Mutating a minibinder against a Caulobacter DUF1579 protein

The target is a DUF1579 domain-containing protein from an unclassified Caulobacter.

Target sequence: MSHAPSTAAALTGVWNGRYSYDGPYAPGDFVAVLFETGGHVGGTTHEPDWTGTTADRLLYATLEGARQGCDVRFAKTYDGSGGQTHTVRYQGELSPCGTEIEGAWAVPGVCTGRFLMIRPAGKAVAVEREAVEAV

Starting binder sequence: DIYFESLEDLLDHDDFEYFKEEVLSDGETAYYFRVKQIKGMIFISILDKKRNIMKQELYLNDRLLYEREF

Co-folded model of the target and the binder:
């Protein structure tokens, strides 16, 4: 029997991510470094430069979003690296162990897909799901 | 205060290594963390004298990647 730690900063840390398309495109990998304060989630991602414009470049994006219980939502906006400035909307669910976020992404009117973000179990903060009581 | 609790979470977090603090003007203090998995990545949390977070910055080498003012 143990008490769970606070969930106030459940998403803070380094995450390994992968996204796939609802189409015939190759999946991509990224790393996210997240900082959660008061339910607000900010941070950065980086990924290999898939534009092919320079061999040594990474693509960088900022993340801005929020977590409420297990519900996680981000806007990921590329910072101009590789000529990319668009925003991708992510909406997913944090696993009970706090080690996985899985869900859907969309570029409105353009494309959609799925994503998974993971981190090792020893780095996760235990997350209690927010219960909605049905009377 | 939830902002002070956020600093404590970083101090105990396996992904971050605290390595420096710097006293700034007016009793403000900058706390520096290496992001262990990413060489050259440094997170900086700046607190006022009442221990409220004023600003957070994330650098990769000399490039500012993320910034939030509180």
């Amino acid at each position: 029997m143990s008490h769970a730690p606070s969930t106030a900063a459940a998403l803070t840390g380094v995450w390994n991510g992968r996204y796939s398309y609802d189409g015939p495109y190759a999946p991509g990998d990224f790393v996210a470094v997240l900082f959660e304060t008061g339910g607000h989630v900010g941070g950065t991602t980086h990924e290999p430069d898939w534009t092919g414009t320079t061999a040594d470049r990474l693509l960088y994006a900022t993340l801005e979003g929020a977590r409420q219980g297990c519900d996680v939502r981000f806007a990921k906006t590329y910072d101009g690296s590789g000529g990319q400035t668009h925003t991708v909307r992510y909406q997913g669910e944090l696993s009970p162990c706090g080690t996985e976020i899985e869900g859907a992404w969309a570029v409105p009117g353009v494309c959609t897909g799925r994503f998974l973000m993971i981190r090792p179990a020893g780095k996760a903060v235990a997350v209690e799901r927010e219960a909605v009581e049905a009377v | 205060d939830i902002y002070f609790e956020s600093l404590e979470d970083l101090l105990d977090h396996d992904d971050f290594e605290y390595f420096k603090e710097e006293v700034l003007s007016d009793g403000e203090t900058a706390y520096y963390f290496r992001v262990k998995q990413i060489k050259g990545m440094i997170f900086i949390s700046i607190l006022d004298k009442k221990r409220n977070i004023m600003k957070q910055e994330l650098y990769l080498n000399d490039r500012l990647l993320y910034e939030r003012e509180f």

All structures and outcomes here are computed predictions, with no binding measured.

The first mutant is D15E/F43Y. The binder's loop residue D15 touches target G13 and V14 and hydrogen-bonds to the V14 backbone, while F43, on strand 3, rests against target F35. The predicted effect is negative, so the parent sequence stands. E15 keeps the bond but leaves G13, and Y43 still meets F35. Other contacts rearrange, including the loss of a hydrogen bond from binder S6 to target T37. Either larger side chain could be disturbing the fit.

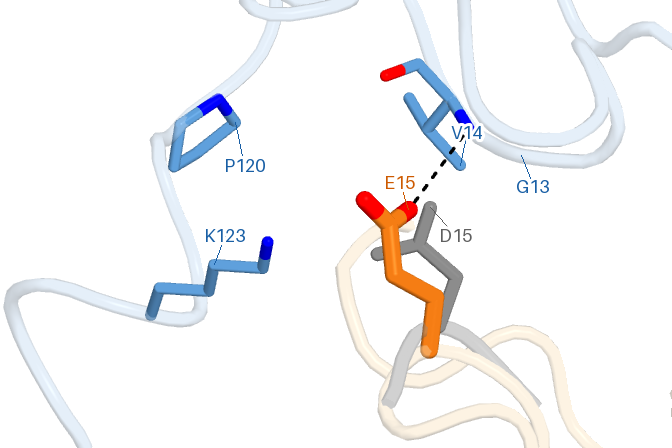
D15E beside target G13, V14 and K123, with the old side chain gray, the new one orange and target residues blue. The close-ups each come from a single predicted structure, whose polar contacts are dashed; the text follows the consensus of the predictions, so the two can differ.

R68H changes an arginine on strand 5 that lies against target H40 and hydrogen-bonds to it. This is expected to reduce affinity. Histidine still touches H40, but that bond and the S6 bond disappear. The shorter side chain may be unable to place a polar group where arginine does.

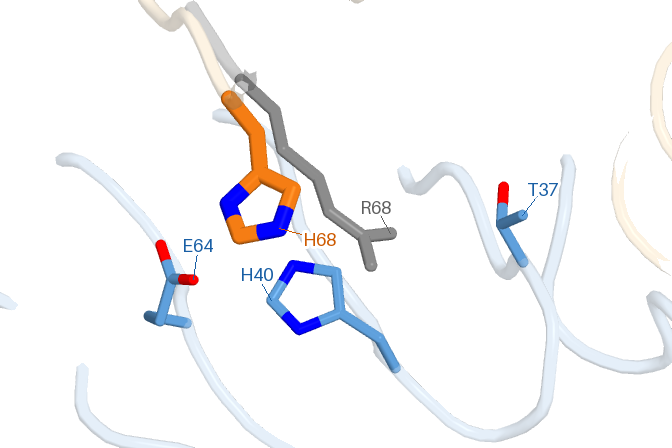
R68H with target T37, H40 and E64.

Also on strand 5, L65E replaces a leucine that sits against target T44 and Y60. Predicted affinity falls. E65 makes a backbone hydrogen bond to target T62, but gives up the leucine's packing and lies near target D79. Lost hydrophobic contact and repulsion between the two acids are the likely costs.

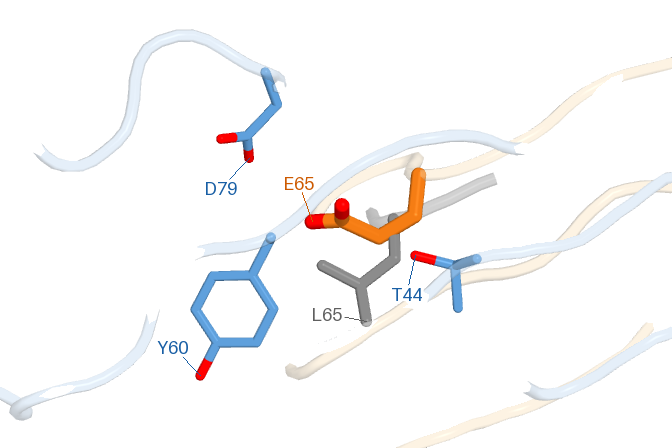
L65E with target T44, Y60 and D79.

R68Y puts an aromatic ring in place of the arginine bonded to target H40. The predicted effect is strongly negative. Tyrosine finds no lasting contact with the target, and the S6 bond goes too. A rigid ring probably cannot follow the flexible arginine's path to H40.

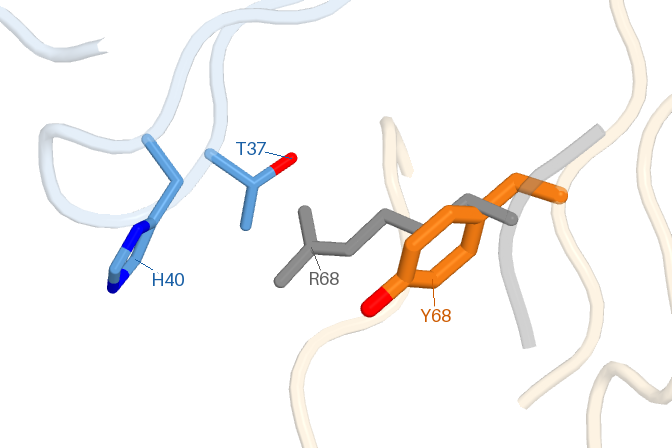
R68Y with target T37 and H40.

In Y66M, the original strand 5 tyrosine covers target G42 and G43. The mutation is expected to reduce affinity. Methionine touches target F35, G43 and T44, and the binder shifts, gaining some contacts but breaking the hydrogen bonds made by its S6 and R68. Glycines leave the target backbone exposed, and a flat ring may suit that surface better than a flexible chain.

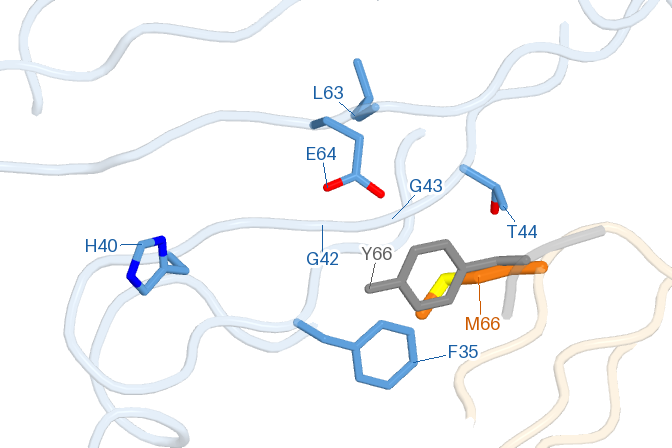
Y66M with target F35, G42, G43 and T44.

L10P/Q37L alters a leucine in helix 1 that only grazes target T12 and F35, and a loop glutamine that touches target V14. Expected affinity drops sharply. The binder can no longer be placed reliably, so there are no new contacts to interpret. Proline may disrupt the helix, though its effect cannot be separated from that of Q37L.

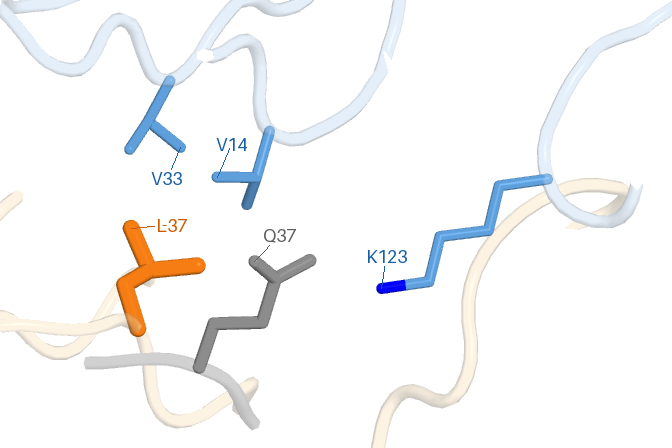
Q37L, overlaid on the parent's pose, with target V14, V33 and K123.

R68T exchanges the arginine that reaches target H40 for a small, branched residue. This is expected to reduce affinity greatly. Threonine only brushes H40, which suggests that its hydroxyl sits too close to the binder's backbone to be useful.

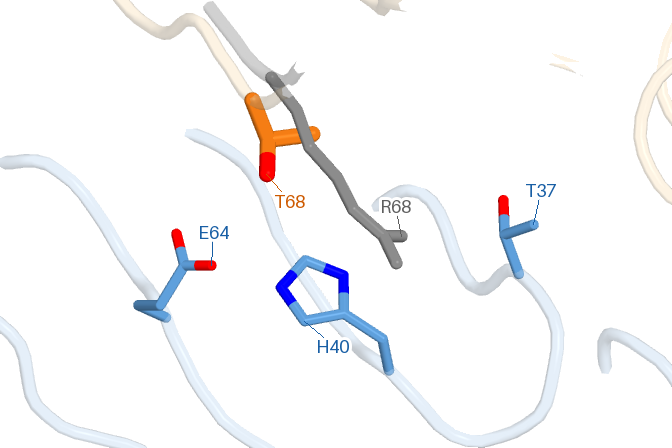
R68T with target T37, H40 and E64.

Q37N/Y66R shortens the glutamine beside target V14 and replaces the ring over target G42 and G43. Here the predicted effect is negative. N37 loses hold of the target. R66 hydrogen-bonds to the backbone of target G43 and L63, touches T44 and T62, and forms a salt bridge with E64. However, the binder moves and its F16 leaves target T12 and G13. The new polar contacts may not repay the lost packing, and either mutation could be responsible.

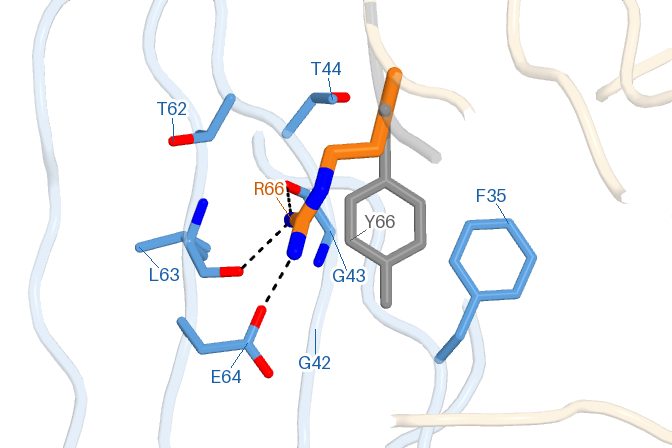
Y66R with target G43, T44, T62, L63 and E64.

D15Y replaces the loop aspartate that sits against target G13 and bonds to the V14 backbone. A large reduction in affinity is predicted. No dependable binding arrangement emerges, so the cause is uncertain, but a bulky ring may not fit so close to the target backbone.

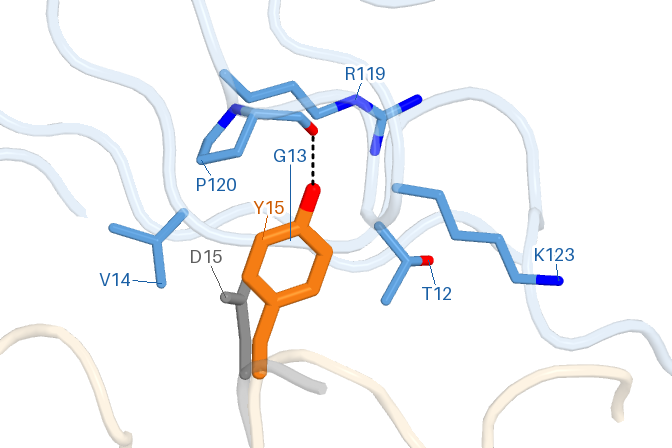
D15Y with target G13, V14, P120 and K123.

On strand 4, Q56L changes a glutamine that only skims target F35 and T37. The mutation is expected to enhance affinity, and it joins the parent sequence. Leucine settles against F35, plausibly extending the hydrophobic cluster that binder F16, F43 and L58 form around that ring. The binder shifts and its Y3 and S6 let go of target T37, so losing the S6 bond is unlikely to explain the earlier setbacks by itself.

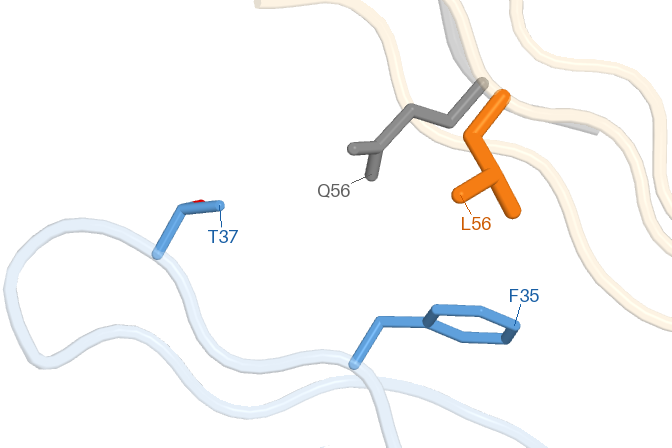
Q56L with target F35 and T37.

Q37A trims the loop glutamine touching target V14 to a methyl group. The predicted effect is about neutral, and the parent sequence keeps Q37. Alanine makes no persistent contact, suggesting that the glutamine's contact contributes little.

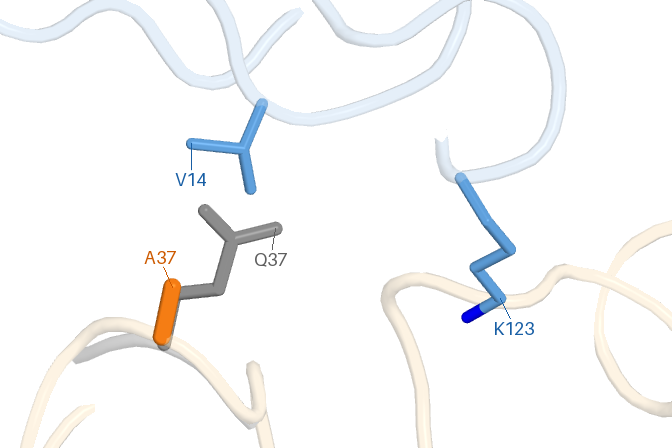
Q37A with target V14 and K123.

I38M/R68E changes a loop isoleucine resting on target H46 and reverses the charge of the arginine bonded to target H40. Together they are expected to reduce affinity. Both new residues keep those interactions, while binder R63 slips off target Y60. The contacts explain little here. An acid near target E64 might be unfavorable, but the methionine could also be the cause.

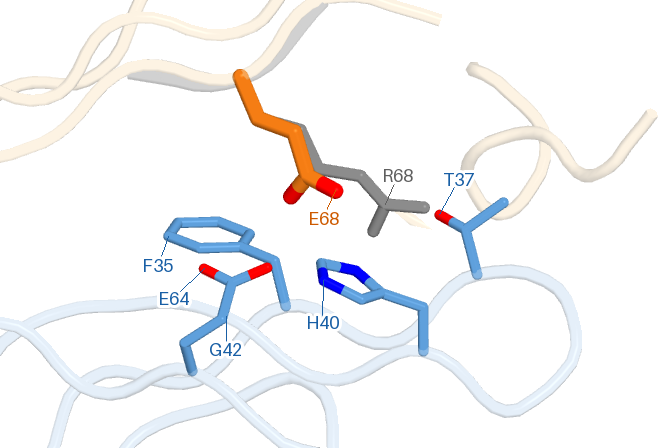
R68E with target T37, H40 and E64.

M41Q replaces a strand 3 methionine lying against target V33. The predicted effect is negative. Glutamine makes only glancing contact with target V33 and T44, although binder L58 picks up target G43. A polar amide is probably a poorer partner for valine than a nonpolar chain of similar length.

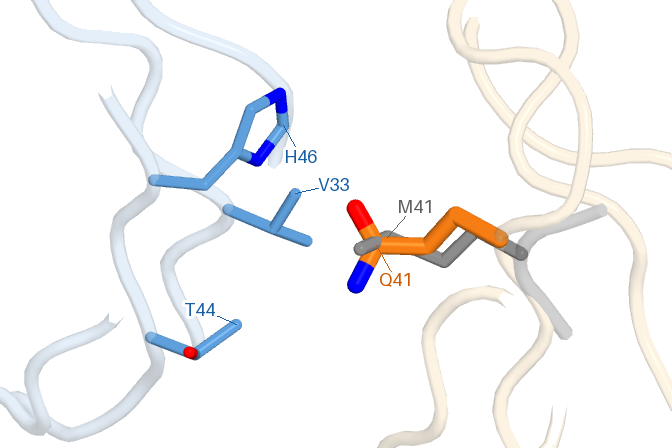
M41Q with target V33, T44 and H46.

In F16G/Q37L, the original strand 1 phenylalanine contacts target T12 and F35, and the glutamine contacts target V14. The pair is expected to reduce affinity severely, and the binder's position becomes uncertain. Glycine removes a ring from the cluster around F35 and may loosen the strand. Still, Q37L appears in both double mutants that lack a reliable pose and is never tested alone, so it remains a suspect.

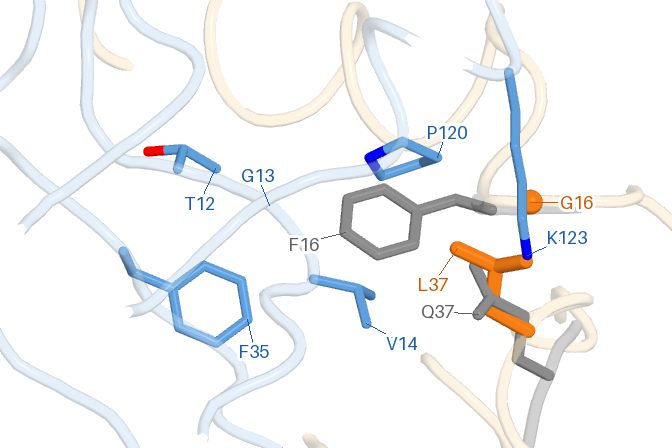
F16G/Q37L with target T12, G13, V14 and F35.

E28K reverses a charge on strand 2, where the glutamate has no sustained contact with the target. Predicted affinity is essentially unchanged, and the mutation is not kept. Lysine makes no steady contact either, so the position is probably too remote to matter.

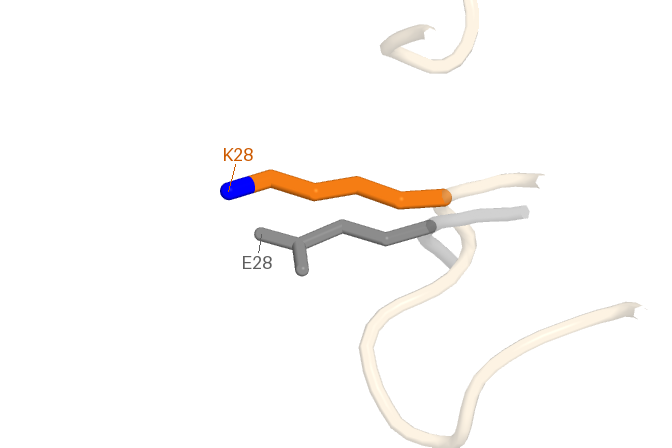
E28K, with no target residue near enough to draw.

I2P/Y66W changes a loop isoleucine with no regular target partner and enlarges the ring over target G42 and G43. The predicted effect is positive, and both mutations enter the parent sequence. P2 touches target G38. W66 still covers the glycines, reaches target F35 and T62, and hydrogen-bonds to E64. Elsewhere, binder Y3 meets target A10, binder L58 meets target V33, and the backbone of binder E5 bonds to target T37. Tryptophan seems to combine a broad flat face with a useful hydrogen-bond donor, while proline may steady the N-terminus, but neither can be credited alone.

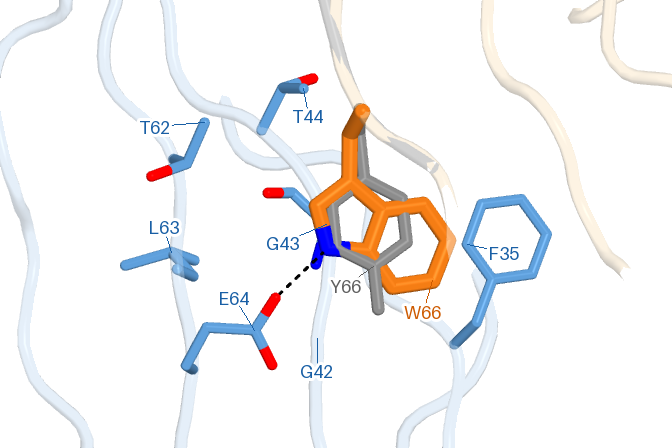
Y66W with target F35, G42, G43, T62 and E64.

The best design overall is I2P/Q56L/Y66W, which has a confidently predicted interface and is expected to bind more tightly than the starting binder.

Final sequence: DPYFESLEDLLDHDDFEYFKEEVLSDGETAYYFRVKQIKGMIFISILDKKRNIMKLELYLNDRLLWEREF

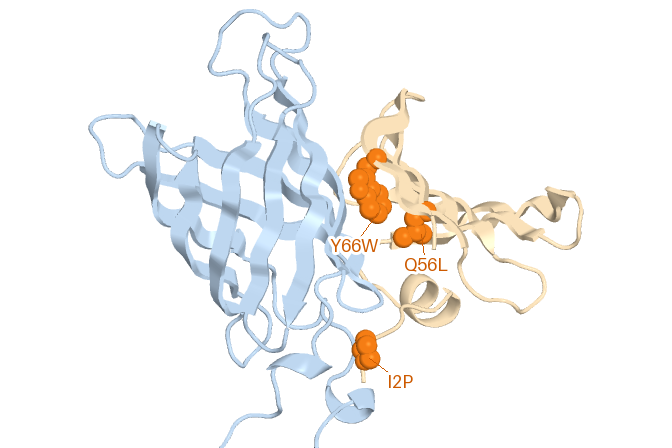
The final complex, with the target pale blue, the binder pale orange and the side chains from I2P/Q56L/Y66W as orange spheres.

For this target, the predictions favor a hydrophobic binder face laid across the target's strands. Binder F16, F43, L56 and L58 surround target F35, binder M41 meets target V33, and binder L65 covers target T44 and Y60. Single mutants support nonpolar side chains at binder positions 41, 56 and 65. Position 66 appears to suit a broad aromatic ring over the target's glycines.

Around that face, the predictions favor polar residues of suitable length: a compact aspartate at binder position 15 for the target V14 backbone, and a long arginine at 68, which in the final design reaches both target H40 and E64. The binder tolerates lysine at 28 and alanine at 37. The changes to avoid are polar groups in the hydrophobic face, an acid near target D79, a bulky ring at 15, and short or aromatic residues at 68. Proline in helix 1, glycine at 16 and leucine at 37 also look risky, although that evidence comes only from double mutants.